Editing a minibinder against a Thermus response regulator

The target was a response regulator from Thermus, possibly a single domain of the protein. Its binding site combined helix, strand and loop residues, with nonpolar side chains among charged ones.

Target sequence: MRWAWVVDDSPERYEVLGLFLQSRWGVEAVRFSPEVPEDFGEAWVVSLDYHLAGCTALEALKRLPPERLAGRLYVVHSTAGLEATLLEDWLRKQGLEVIRYPYTLIRMEVRPKRRLGRSGPVQPPG

Starting minibinder, 64 residues: SLDEDMSEAIREIRGVFAARPEQAAELFEAARAVWQRYRPRFGRGARRRQDRAIERLRREVEAQ

All structures and effects on binding described here were computed, and none was measured. In the starting model, the binder's first helix lay against target Thr104, Leu105 and Met108, the following loop reached target Asp89, and the second helix met target Glu88, Met108 and Glu109. Each mutant was built on, and compared with, the best design so far, called the baseline.

The first mutant, p.Phe28Tyr, scored above the starting design and became the baseline. The edit added a hydroxyl to an aromatic ring in the binder's second helix. Neither residue kept a steady contact with the target, so the interface did not explain the gain.

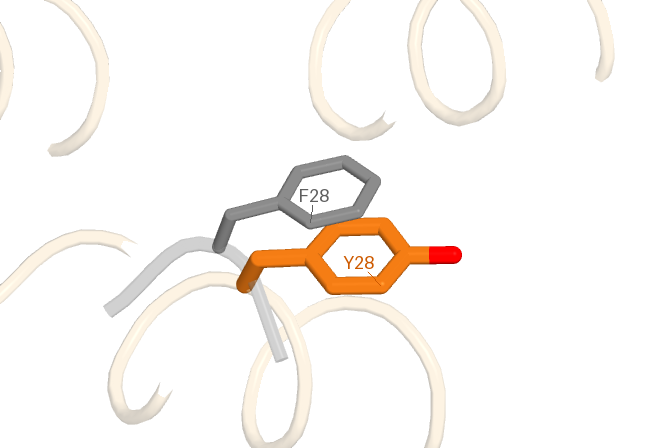
The p.Phe28Tyr edit, old side chain in gray and new in orange, with no target residue (blue in other close-ups) near enough to draw. Each close-up shows one of several predicted models, with close polar atoms joined by dashes; the discussion ignores those that don't recur across predictions.

With p.Asp5Gly, predicted affinity fell. In the first helix, Asp5 had formed a salt bridge with target Arg107 and rested against Met108, whereas glycine only grazed them. Binder Glu12 also traded its hydrogen bond to target Thr104 for simple packing. The missing charge pair probably mattered, as perhaps did glycine's poor fit to helices.

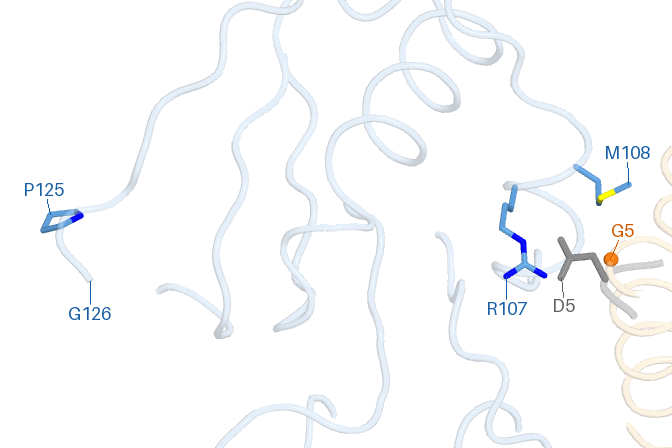
The p.Asp5Gly edit with target Arg107, Met108, Pro125 and Gly126.

Computed binding went down sharply for p.Glu26Arg + p.Ala31Arg. In the second helix, Glu26 had lightly touched target Arg24, and Ala31 target Leu105. The mutant could not be placed on the target with confidence. Repulsion from Arg24 or crowding near Leu105 may have been responsible, but neither edit was tested alone.

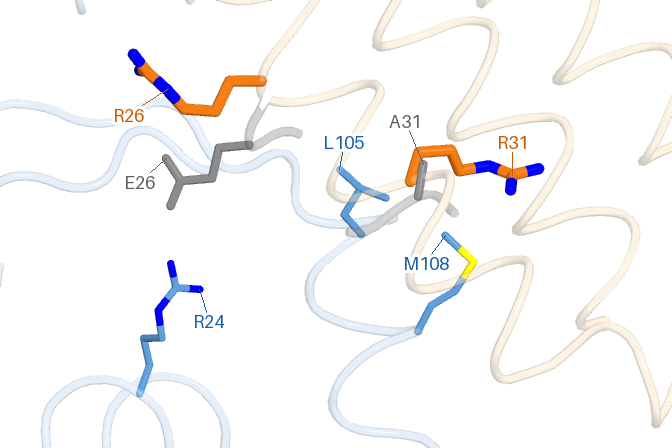
The p.Glu26Arg + p.Ala31Arg edits with target Arg24, Leu105 and Met108.

The p.Glu22Arg mutant scored far below the baseline. Glu22, early in the second helix, had made marginal contact with target Arg92. The arginine found no stable partner, and binder Arg37 stopped packing against target Arg111. Losing a negative charge near Arg92 was a plausible cause, although the contact changes were small for such a drop.

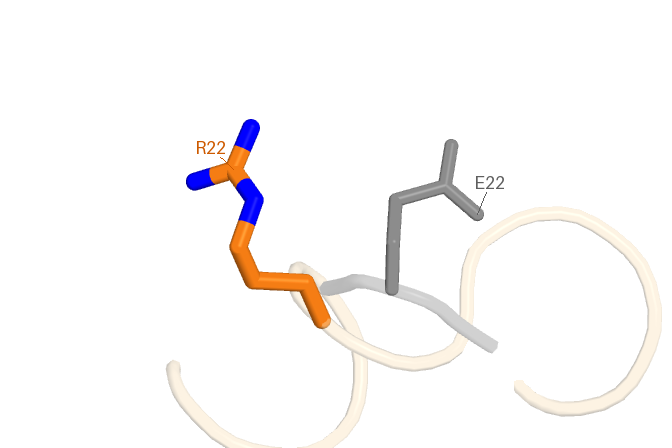
The p.Glu22Arg edit, with the old binder laid onto the new pose and no target residue near enough to draw.

The edit p.Gln23Leu was predicted to destabilize the complex severely. From the second helix, Gln23 had lain against the target's strand residue Arg100 and hydrogen bonded to its backbone. With leucine, no reliable binding arrangement emerged. A leucine side chain cannot form hydrogen bonds, which suggested that the amide helped position the binder.

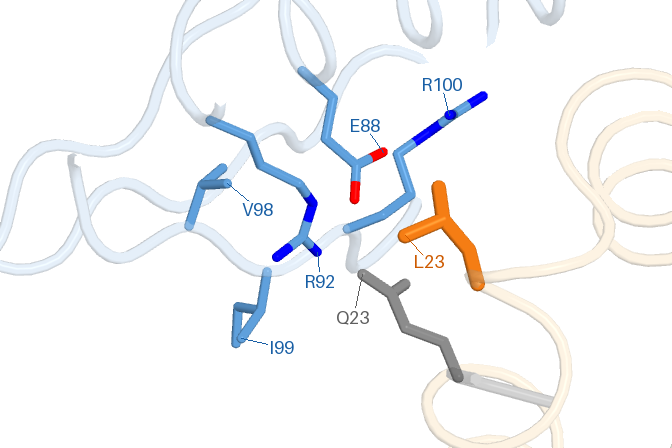
The p.Gln23Leu edit with target Glu88, Arg92, Val98, Ile99 and Arg100.

For p.Arg20Lys, computed binding went down. Arg20, in the loop between the first two helices, had formed salt bridges with target Glu88 and Asp89. Lysine still leaned against Glu88 and sat near the like charge of target Arg92, but paired only with Asp89. Arginine's broad guanidinium group probably spanned the neighboring acids better than a single amine could.

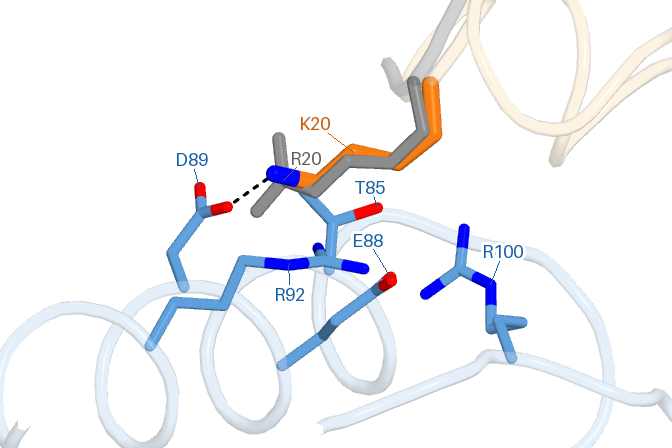
The p.Arg20Lys edit with target Thr85, Glu88, Asp89, Arg92 and Arg100.

The edit p.Tyr38Ile was expected to hurt binding. Tyr38, in the second helix, had packed against target Met108 and hydrogen bonded to its backbone. Isoleucine, shorter and without a hydroxyl, scarcely reached Met108, which may have accounted for the loss on this baseline. Binder Arg37 also lost contact with target Arg111.

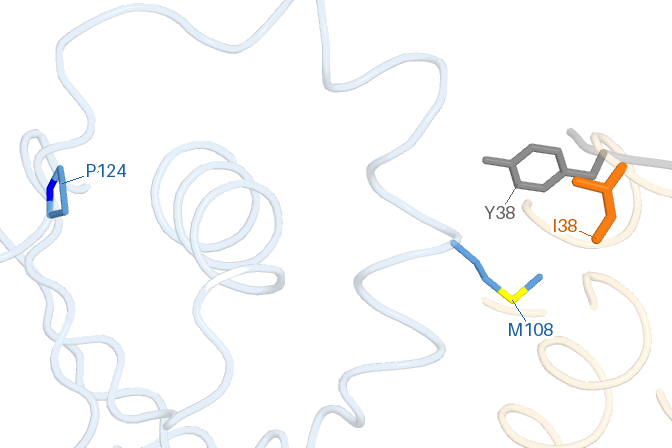
The p.Tyr38Ile edit with target Met108 and Pro124.

With p.Glu22Trp, predicted affinity fell steeply. Tryptophan only brushed target Arg92, as glutamate had, so the contacts offered no explanation. Both replacements at position 22 removed a negative charge and added bulk, and either change could have been the cause.

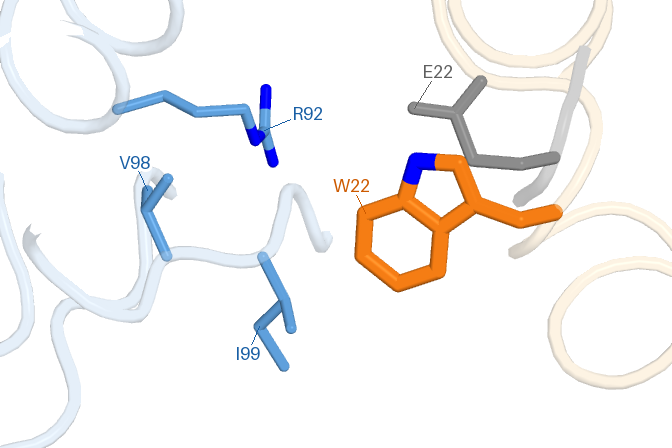
The p.Glu22Trp edit with target Arg92, Val98 and Ile99.

Computed binding went up with p.Ile13Val, which joined Tyr28 in the baseline. Ile13, in the first helix, had sat against target Leu105, and the smaller valine touched it only lightly. However, binder Glu12 gained packing against target Thr104 and a hydrogen bond to its backbone, while binder Val16 met target Pro102. Trimming the side chain may have let the helix settle more favorably.

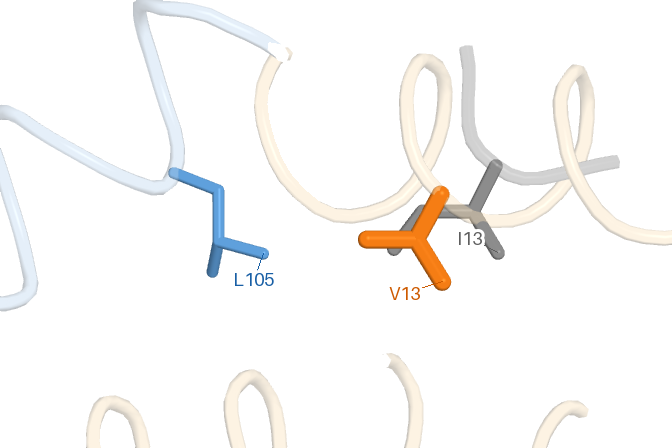
The p.Ile13Val edit with target Leu105.

The p.Leu2Lys mutant scored about level with the baseline and was not kept. At the start of the first helix, both leucine and lysine only skimmed target Met108. Binder Arg37 regained its packing against target Arg111, without evident benefit.

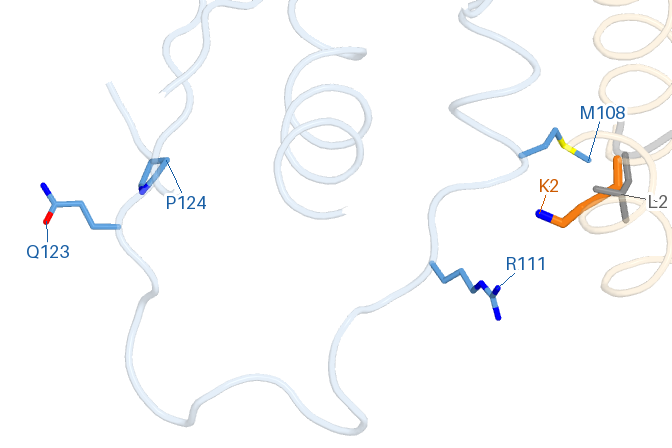
The p.Leu2Lys edit with target Met108, Arg111, Gln123 and Pro124.

Predicted affinity held steady with p.Phe42Ile, and the baseline stayed. Neither side chain at this binder loop position engaged the target consistently. Elsewhere, binder Glu22 gained a salt bridge with target Arg92 and binder Arg37 packed against target Arg111, so added contacts did not always mean a better prediction.

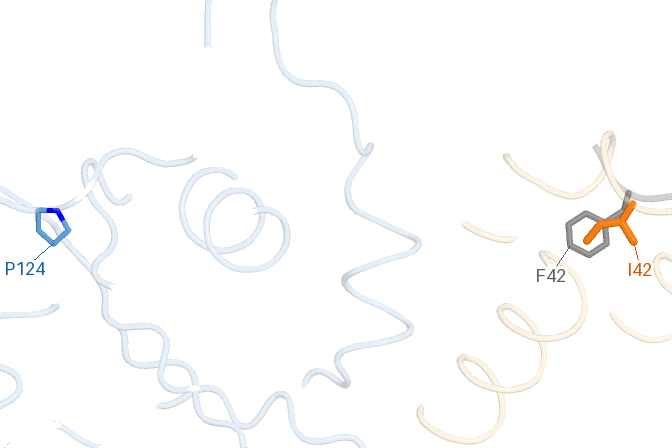
The p.Phe42Ile edit with target Pro124.

The pair p.Asp3Trp + p.Arg20Tyr scored below the baseline. Position 3, in the first helix, had no lasting target contact before or after. Tyr20 hydrogen bonded to target Glu88, Asp89 and the Thr85 backbone, but gave up arginine's salt bridge to Glu88 and its bond to the target's Val98 backbone. Binder Glu12 also lost its hold on target Thr104. Neutral hydrogen bonds may have been a poor substitute for a charge pair, though the edits were not separated.

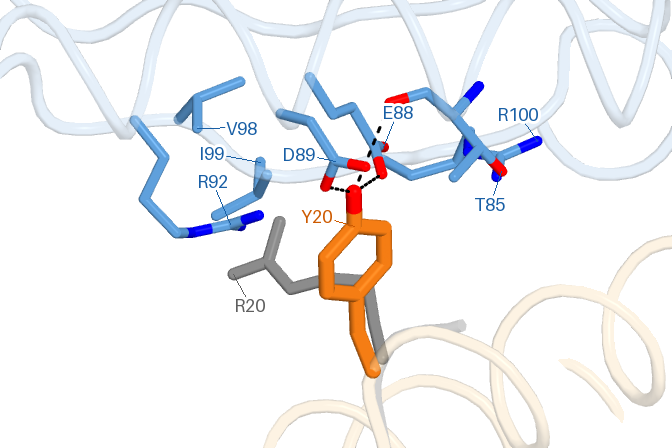
The p.Arg20Tyr edit with target residues including Thr85, Glu88, Asp89, Arg92 and Val98.

The edit p.Leu2Glu left computed binding essentially unchanged and was not carried forward. Like leucine, glutamate made only glancing contact with target Met108. Tolerance of either charge suggested that position 2 lay at the fringe of the interface.

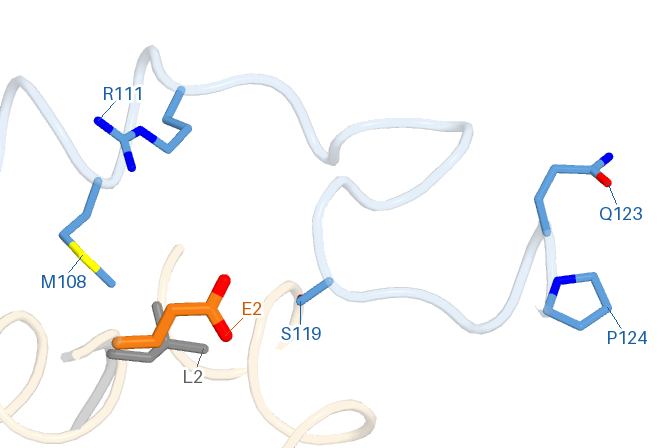
The p.Leu2Glu edit with target Met108, Arg111, Ser119, Gln123 and Pro124.

Together, p.Ala9Met + p.Phe17Met were predicted to stabilize the complex, and both first-helix edits entered the baseline. Ala9 had reached only target Thr104, whereas the long, flexible Met9 also covered the nonpolar Leu105 and Met108. Position 17 had no steady target partner in either form. Binder Glu8 gained a salt bridge with target Arg107, and binder Ala30 and Arg37 packed against target Leu105 and Arg111, respectively. Binder Glu12 lost its contact with target Pro102 and its hydrogen bonds to Thr104. Fuller hydrophobic packing was a plausible explanation, but neither edit could be credited alone.

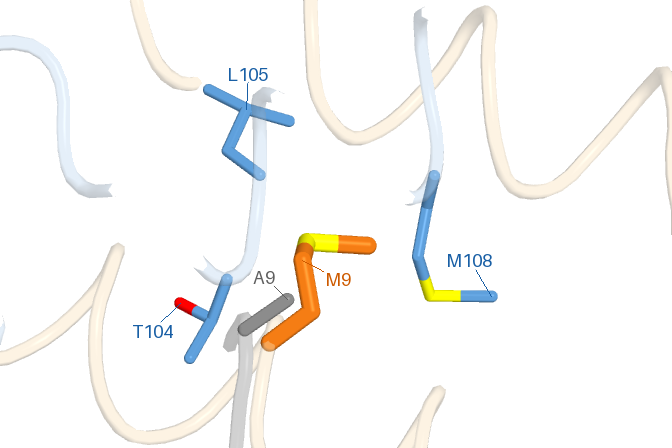
The p.Ala9Met edit with target Thr104, Leu105 and Met108.

Repeated on this baseline, p.Tyr38Ile made little difference to predicted affinity and was not kept. Isoleucine again hardly touched target Met108, but here Tyr38 had only packed against it, with no hydrogen bond to lose. That difference, or the added cover of Met108 by binder Met9, may have made tyrosine dispensable.

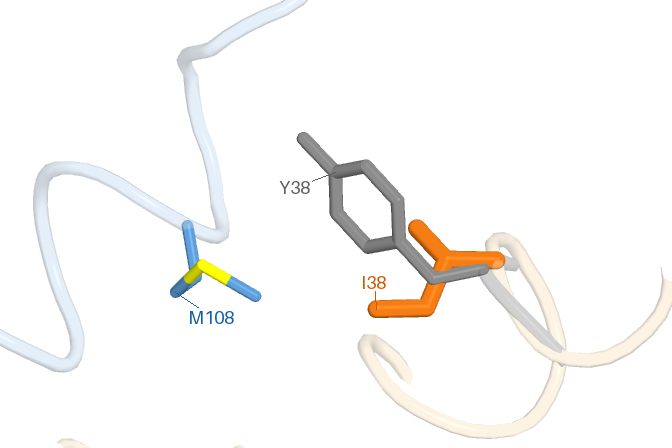
The p.Tyr38Ile edit with target Met108.

The p.Leu2Tyr mutant scored on a par with the baseline, which was retained. Where leucine had grazed target Met108, tyrosine lay against target Arg111. Binder Asp5 gained a salt bridge to Arg111 as binder Arg37 left it, binder Tyr38 bonded to the Met108 backbone, and binder Arg41 neared the like charge of target Arg115. These changes apparently cancelled out or mattered little.

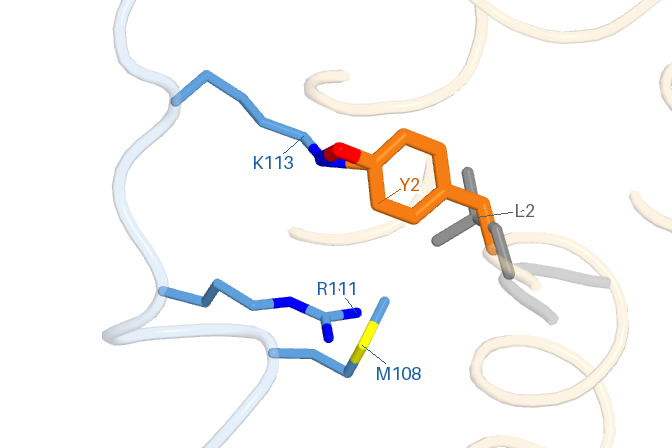
The p.Leu2Tyr edit with target Met108, Arg111 and Lys113.

With p.Ala19Tyr + p.Arg20Leu, computed binding went down. At the end of the first helix, Ala19 had just brushed target Thr85 and Arg100, while Tyr19 rested on target Gly81 and Leu82. Leu20 packed against target Thr85, Glu88 and Arg100 but lacked arginine's salt bridges to Glu88 and Asp89 and its bond to the Thr85 backbone. Among other shifts, binder Glu26 lost its salt bridge to target Arg24. The new packing probably could not offset the lost charge pairs, although the two edits were only tested together.

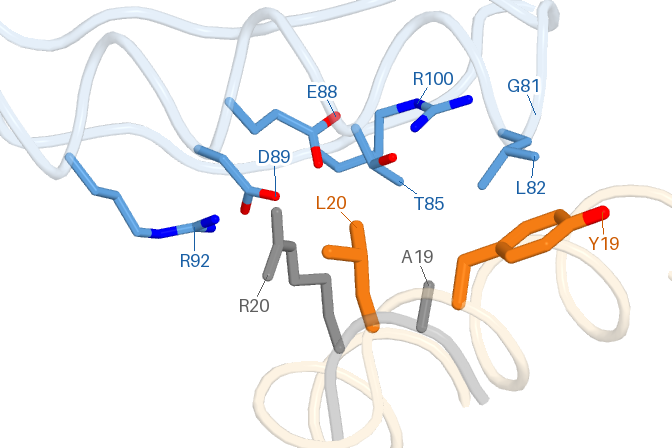
The p.Ala19Tyr + p.Arg20Leu edits with target residues including Gly81, Leu82, Thr85, Glu88 and Asp89.

The best design overall carried p.Ala9Met + p.Ile13Val + p.Phe17Met + p.Phe28Tyr. It scored far above the starting design, and its interface was predicted with confidence.

Final sequence: SLDEDMSEMIREVRGVMAARPEQAAELYEAARAVWQRYRPRFGRGARRRQDRAIERLRREVEAQ

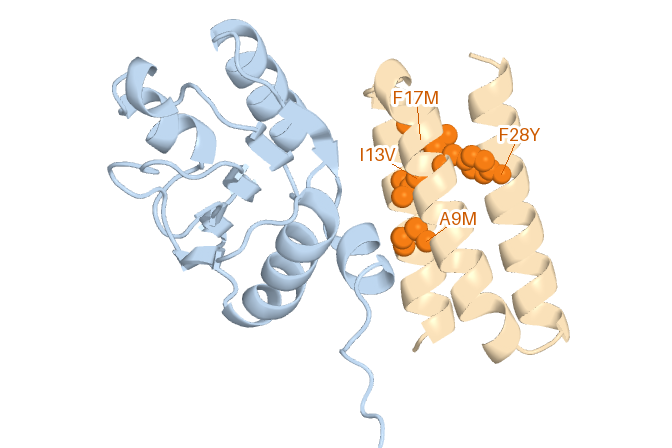
The final complex, with the target in pale blue, the binder in pale orange and side chains that differ from the start as orange spheres.

Against this target, the predictions favored nonpolar cover of target Thr104, Leu105 and Met108, with methionine at binder position 9 (tested only with Met17) and a compact valine at 13. Around that patch they favored polar partners: binder Asp5 for target Arg107, binder Arg20 for target Glu88 and Asp89, and binder Gln23 for the backbone of target Arg100. Binder Glu22 and Tyr28 were also preferred, for less clear reasons. Positions 2 and 42 tolerated the edits tried, and the value of Tyr38 depended on the baseline. The predictions argued against glycine at 5, lysine at 20, arginine or tryptophan at 22, leucine at 23, arginines at 26 and 31 together, and both paired edits that removed the positive charge at 20.